# Tuning a helical minibinder against a YopX domain protein

This site posed a familiar chemical problem: covering exposed hydrophobic side chains while satisfying the charged groups around them. The target was a YopX protein domain-containing protein from Schleiferiaceae, whose loops and strands mixed leucine, isoleucine and valine with several aspartates and arginines.

Target sequence: MFGEKRYRLRIDDKIVGYKRVMSESYEFYSRNGLWWSGHQLYYKQIDEYSGLKDRNNQHLYELDIVEYRIDTGIERKGVILWNTKDKCFCIKDLEDTGYLPICVDDVYLFSSKDLKFHSYLFINPEIMERLGIKDE

Starting binder, 72 residues: MKLDIDLKGKSKRERYELFIINLQKIKDGGYSKEEIRLKLIQLYEIFLVKNPKYFDDKTKRIIRKEIKDALL

Predicted complex (target, then binder):
């Protein structure tokens, strides 16, 4: 099924813009996420939009580190990753084993109210190394 | 708000029954839709993330489906 897709564009640890794919033939680019044109941007890496915004209405992308709470008000931090086995985006906790899927069979388990953007994994090489994640 | 479920020292049947009992308590507890969703995330974590070794692949798929259905 084809619909609008969103991506963040990078050269290593620097965000250079964003991409929206509206249909098979229509791609739009923006340096700031506000002004869109058909002129392609140069980039080396691309991060896919997770399908959720945070509580501040900010789009959450692959490799975003988020704050999340699911019990007693204790904040956790996790990174948004694509899980190829389960074919879904997940939140991999920074301190614990395992991961929690953002959705199960296209039904959302998490909501925007649960999440707050914290940082990017690609500017936190110590965390990236500890988790064993490669940014290719 | 935090679920506290102990799976140590239980049989396979008892562990699945604990899942069903807690799922039913969540569904029938008079919670708001948002509270239910948060409790279902906790249930998912307890059974499928923290304790997956206690369940075979068929049972894990059933648990995933039952959590999904409860979200709908």
């Amino acid at each position: 099924m084809f619909g609008e897709k969103r991506y963040r564009l990078r050269i290593d640890d620097k965000i250079v813009g964003y991409k929206r794919v509206m249909s098979e033939s229509y791609e739009f680019y923006s340096r700031n996420g506000l002004w869109w044109s058909g002129h392609q941007l140069y980039y080396k890496q691309i991060d896919e939009y997770s399908g959720l915004k945070d509580r501040n209405n900010q789009h959450l992308y692959e490799l975003d580190i988020v704050e999340y709470r699911i019990d007693t008000g204790i904040e956790r931090k996790g990174v948004i990753l694509w899980n190829t086995k389960d074919k879904c985006f997940c939140i991999k906790d920074l301190e614990d084993t395992g991961y929690l899927p953002i959705c199960v069979d296209d039904v959302y388990l998490f909501s925007s109210k649960d999440l707050k953007f914290h940082s990017y994994l690609f500017i936190n090489p110590e965390i990236m190394e500890r988790l064993g994640i490669k940014d290719e | 708000m935090k679920l506290d479920i102990d799976l140590k020292g239980k049989s396979k049947r008892e562990r699945y029954e604990l899942f069903i009992i807690n799922l039913q308590k969540i569904k029938d507890g008079g919670y708001s839709k948002e509270e239910i969703r948060l409790k279902l995330i906790q249930l998912y974590e307890i059974f499928l993330v923290k304790n997956p070794k206690y369940f075979d692949d068929k049972t894990k798929r059933i648990i995933r489906k039952e959590i999904k259905d409860a979200l709908l």

All structures and outcomes here were computed by comparing predicted interfaces, and none was measured. Each mutant was compared with the parent sequence, meaning the best design up to that point. Mutations always refer to the binder.

## R37E/K50M

In binder helix 2, R37 formed a salt bridge with target D114, hydrogen-bonded to the L109 backbone and lay against L109 and S111. Binder K50 paired with target D96. Replacing both gave a large predicted loss, with no reliable binding pose. Removing positive charges and putting a carboxylate near D114 probably spoiled the charge match.

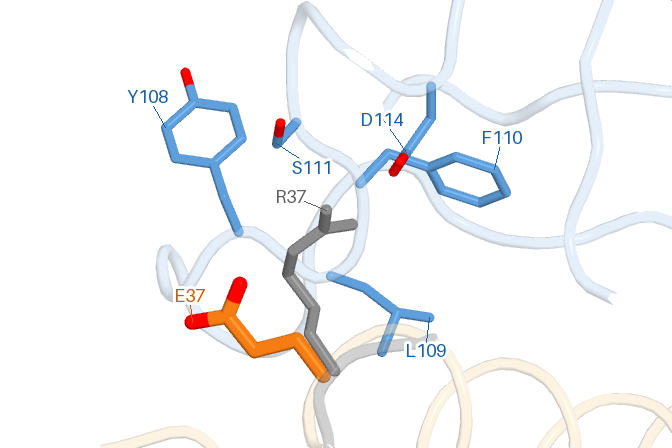
R37E overlaid on the parent's pose, with the old side chain gray, the new one orange, and target residues including L109, S111 and D114 blue. Dashes in these pictures mark polar contacts in a single prediction; the text counts only contacts that most of the models share.

## L38K/L71E

Binder L38 only grazed target R69, I70 and D114, while L71 in helix 3 rested on target V107 and L109. Predicted affinity fell sharply, and the model could not place the binder confidently. A charge against that hydrophobic surface was a plausible cause, although L38K may have contributed.

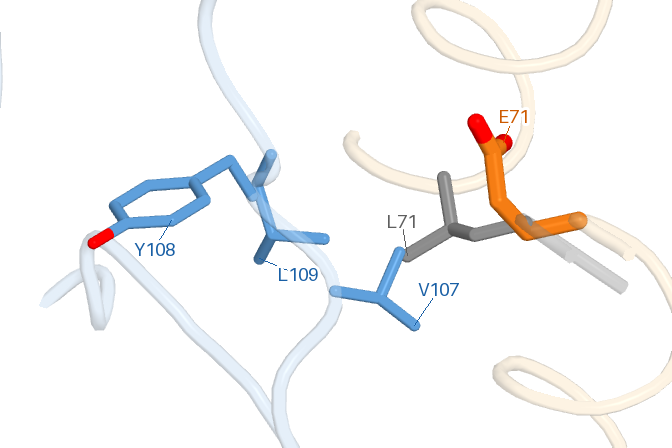
L71E beside target V107, Y108 and L109.

## K2Q/L38A

This pair changed light contacts: binder K2 with target D71, and L38 around target I70. The mutant was predicted to bind much worse and had no dependable pose. Such faint contacts did not explain so large an effect.

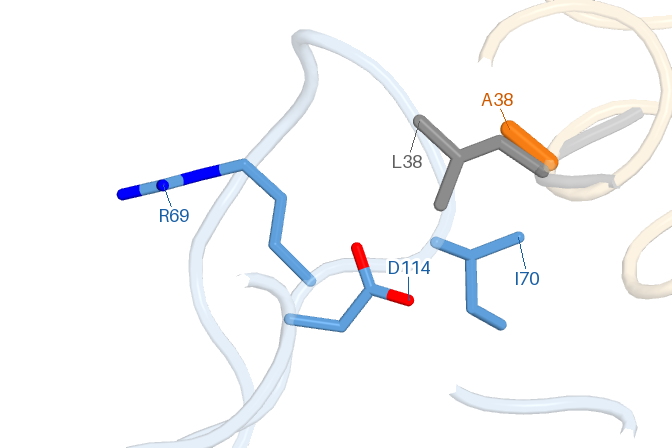
L38A beside target R69, I70 and D114.

## L38I/V49W

Along with the lightly engaged L38, this mutant changed binder V49, which sat against target G98. A large predicted loss followed, leaving the docking uncertain. Tryptophan may have been too bulky so near the target backbone, and β-branched isoleucine generally suits a helix less well than leucine.

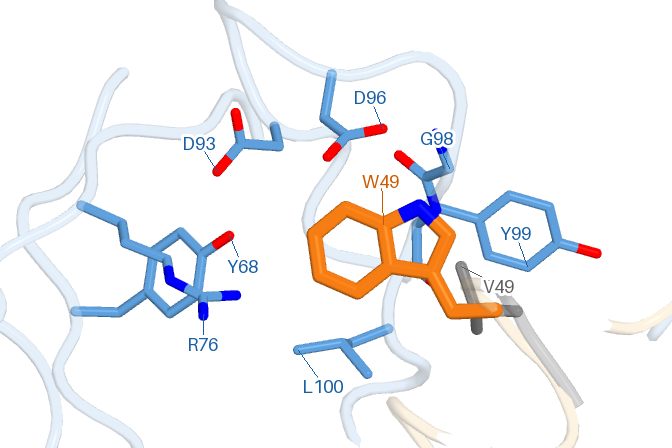
V49W near target D96, G98, Y99 and L100.

## R37V/K50L

Hydrophobic residues replaced the binder's salt-bridge partners for target D114 and D96. Predicted affinity dropped steeply, and no convincing complex emerged. Neither new side chain could pair with an aspartate, so removing the charges without reversing either seemed damaging enough.

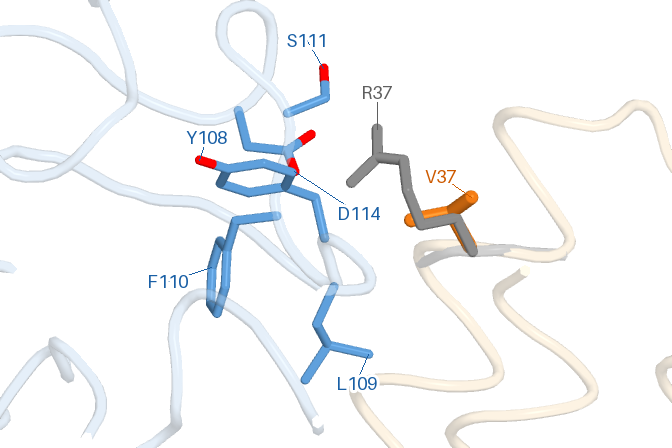
R37V overlaid on the parent's pose near target L109, S111 and D114.

## R37N/I67V

Here binder K50 stayed, while R37, the partner of target D114, changed together with I67, which brushed target L109. The result was a large predicted loss without a settled pose. Asparagine probably lacked arginine's reach and charge, though I67V was not tested separately.

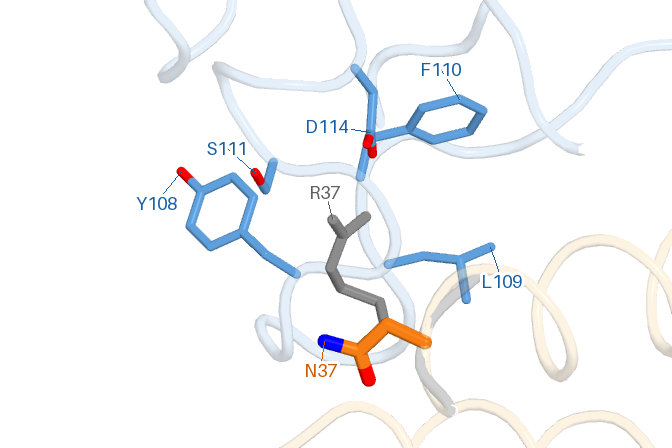
R37N overlaid on the parent's pose near target L109, S111 and D114.

## I41L/E45I

Binder I41 nestled among target I70, L100, L109 and F110. One helical turn along, E45 paired with target R76 and touched L100. The mutant was predicted to bind far worse and could not be placed reliably. Losing the salt bridge, reshaping the central hydrophobic contact, or both could have been responsible.

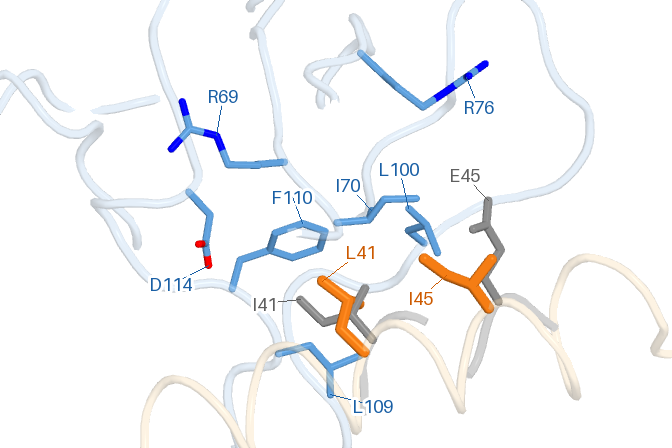
I41L/E45I among target I70, R76, L100, L109 and F110.

## K2R/S11T/L38H/K68R

Binder K2 and L38 only skimmed the target, and loop residue S11 made no lasting contact. K68 lay along target V104, D105 and V107, forming a salt bridge with D105. Predicted affinity rose, and this mutant became the parent sequence.

R2 now formed a salt bridge with target D71, despite approaching the like-charged R76. H38 settled against target I70 and D71 and hydrogen-bonded to D114. R68 kept the packing while binder R64 took over the D105 salt bridge, and binder E34 lost its pairing with target K113. Better engagement around I70 and D71 was a likely benefit, but no single mutation could be credited.

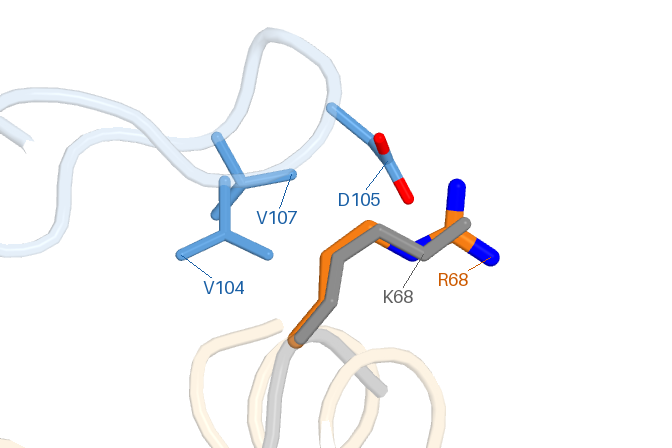
K68R beside target V104, D105 and V107.

## H38F/Q42N/E45W/K50H

All four binder residues made polar contacts with the target: H38 with D114, Q42 with the I70 backbone, E45 with R76 and K50 with D96. Changing them produced a large predicted loss.

F38 touched more of the target but gave up the hydrogen bond, while N42 kept its backbone bond and lost its packing. W45 lay on target D93, D96 and L100, and H50 hydrogen-bonded to D96. Elsewhere, binder Y44 lost contact with target L109. The added bulk apparently could not make up for the lost polar pairings.

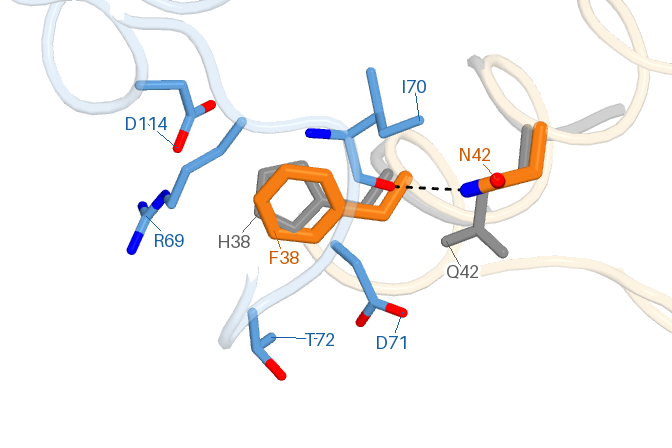
H38F/Q42N beside target R69, I70, D71, T72 and D114.

## I20M/R68K

Binder I20, in helix 1, lay outside the interface, whereas R68 rested on target V104, D105 and V107. Predicted affinity fell. K68 touched the same residues and M20 made no persistent contact, so the contacts offered no clear explanation.

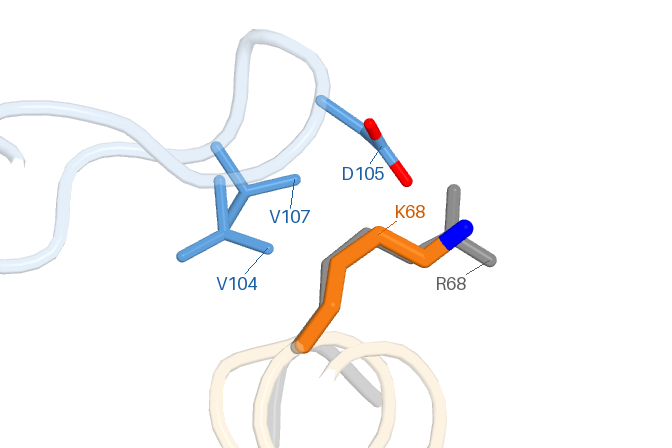
R68K beside target V104, D105 and V107.

## K39L/F47V

Both positions belonged to binder helix 2, but neither consistently touched the target. The pair brought a predicted gain and was carried forward. The new side chains also stayed off the interface, so any benefit was presumably indirect, perhaps through the binder's own helix packing.

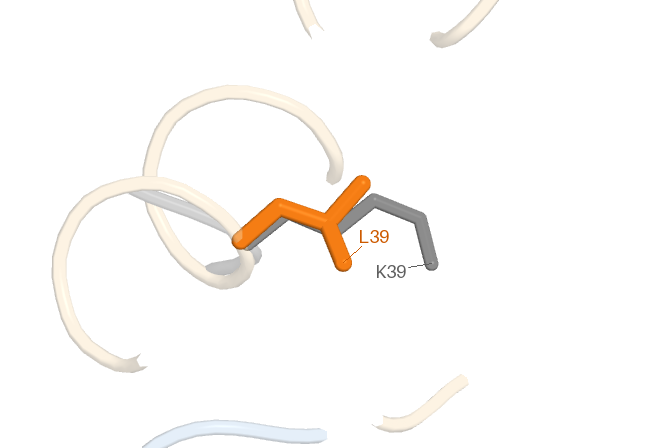
K39L, with no target residue near enough to show.

## R13N/I20M

These mutations changed binder helix 1 residues that had no regular target partners. The mutant was predicted to bind better and became the parent sequence. Neither new residue engaged the target, but binder E45 no longer sat close to the like-charged target D96, suggesting a small favorable shift. I20M had now appeared in both a loss and a gain, so its own effect remained unresolved.

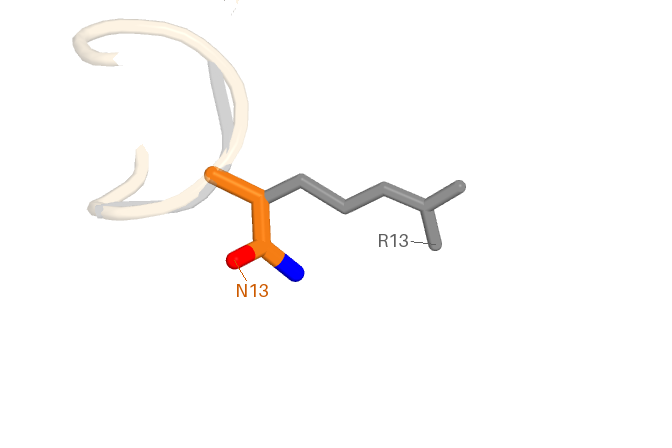
R13N, with no target residue near enough to show.

## R2Q/H38Y/Y44W/E45D

Binder R2 and E45 paired with target D71 and R76, respectively, and H38 bonded to target D114. Y44 covered target L100, P101, V104 and L109. Predicted affinity fell a long way, with no trustworthy pose. Removing one charge, shortening another side chain and enlarging two rings probably disturbed both pairing and fit.

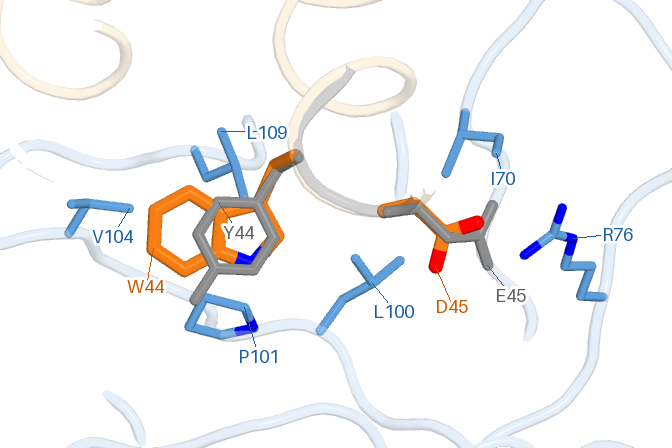
Y44W/E45D overlaid on the parent's pose near target R76, L100, P101 and V104.

## I41W/E45Q/V49I/R64V

Binder I41 occupied the hydrophobic center, E45 paired with target R76, and V49 met target G98. R64 touched target V104 and paired with D105. The predicted loss was large, and the binding mode was unresolved. Tryptophan may have crowded the center just as the flanking salt bridges were removed.

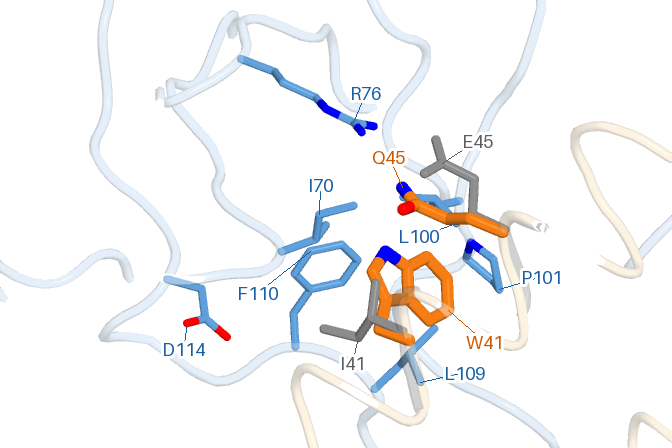
I41W/E45Q overlaid on the parent's pose near target I70, R76, L100 and F110.

## M1H/H38W

Binder M1 grazed target D71 and T72, while H38 contacted target I70, D71 and D114. This mutant was predicted to bind worse. H1 remained marginal, and W38 extended its packing to target R69 and T72 while keeping a hydrogen bond to D114. However, binder R37 lost its hydrogen bonds to target S111 and the L109 backbone, suggesting that the larger ring had disturbed its neighbor.

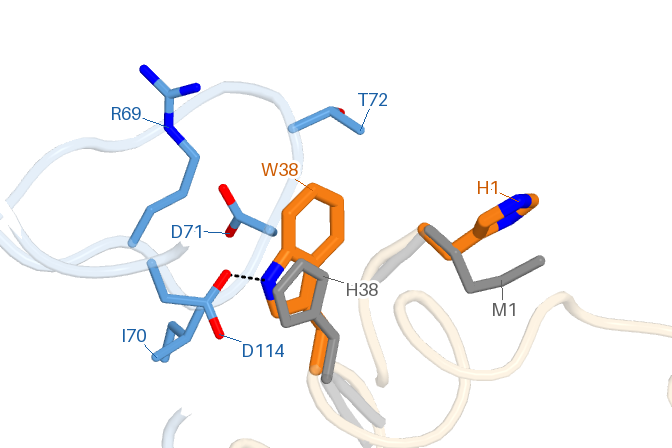
M1H/H38W beside target R69, I70, D71, T72 and D114.

## K50R/R64S

Binder K50 paired with target D96, and R64 engaged target V104 and D105. The outcome was a predicted loss. R50 kept the salt bridge but approached the positive target R76, while S64 lost the D105 pairing and scarcely reached V104. Binder Y44 also slipped off V104. Repulsion and lost contacts could each have contributed.

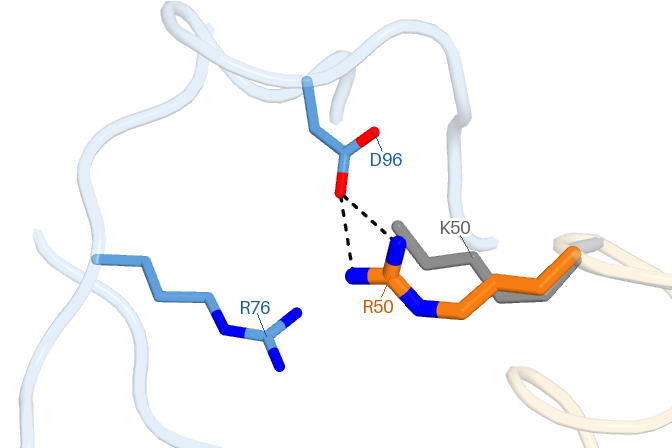
K50R near target R76 and D96.

## I41F/Y44W

Binder I41 and Y44 together covered much of the hydrophobic patch, both touching target L100 and L109. Enlarging them lowered predicted affinity greatly and left no credible pose. The patch probably lacked room for both bulkier side chains.

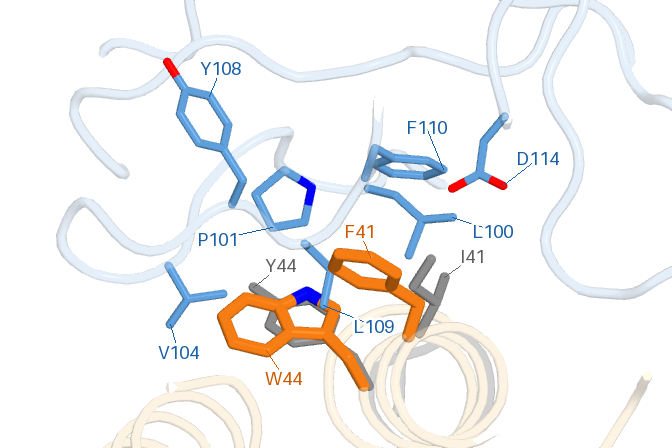
I41F/Y44W overlaid on the parent's pose near target L100, P101, L109 and F110.

## E34H/I41L/L71F/L72F

Binder E34 sat near the like-charged target D114, and I41 filled the center. L71 and L72 leaned on target V107, with L71 also reaching L109. The mutant was predicted to bind much worse, and its placement was uncertain. Any relief of repulsion was apparently outweighed, perhaps by poorer hydrophobic fit.

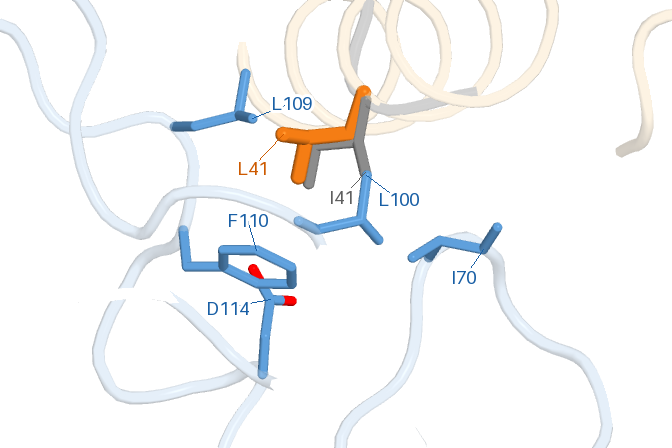
I41L overlaid on the parent's pose near target I70, L100, L109 and F110.

## K2R/S11T/R13N/I20M/L38H/K39L/F47V/K68R

The best design was the parent sequence established by R13N/I20M, carrying these eight mutations. It had a confidently modelled interface and was predicted to bind far better than the starting binder.

Final sequence: MRLDIDLKGKTKNERYELFMINLQKIKDGGYSKEEIRHLLIQLYEIVLVKNPKYFDDKTKRIIRKEIRDALL

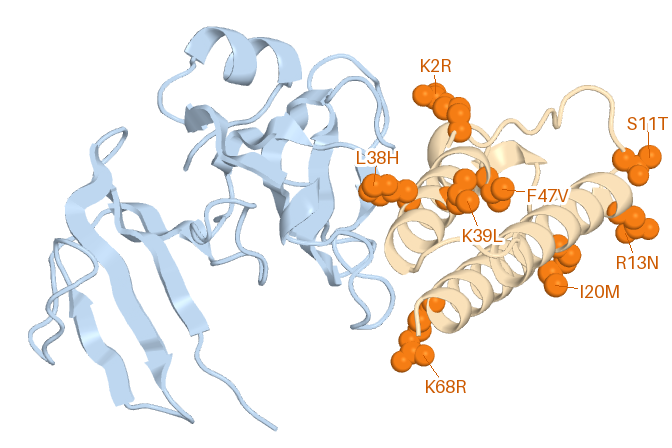
The final complex, with the target pale blue, the binder pale orange and the mutated side chains as orange spheres.

## What the predictions favored

The predictions favored a closely fitted hydrophobic center: binder I41 and Y44 over target L100 and L109, with L71 and L72 against target V107 and a compact V49 at target G98. Around it, they favored complementary charges, with binder R2, R37, K50 and R64 facing target D71, D114, D96 and D105, respectively, and binder E45 facing target R76. Hydrogen bonds completed the interface, from binder R37 to target L109 and S111, H38 to D114, and Q42 and R68 to the backbones of I70 and D105.

The changes to avoid were those that accompanied predicted losses: replacing R37, I41 or E45, enlarging the rings at 38 or 44, removing the charge at 50 or 64, and putting a charge at 71. Because every mutant combined mutations, these preferences remained inferences. Overall, the models preferred moderately sized hydrophobic side chains ringed by long, charge-matched ones, with further gains coming from positions outside the interface.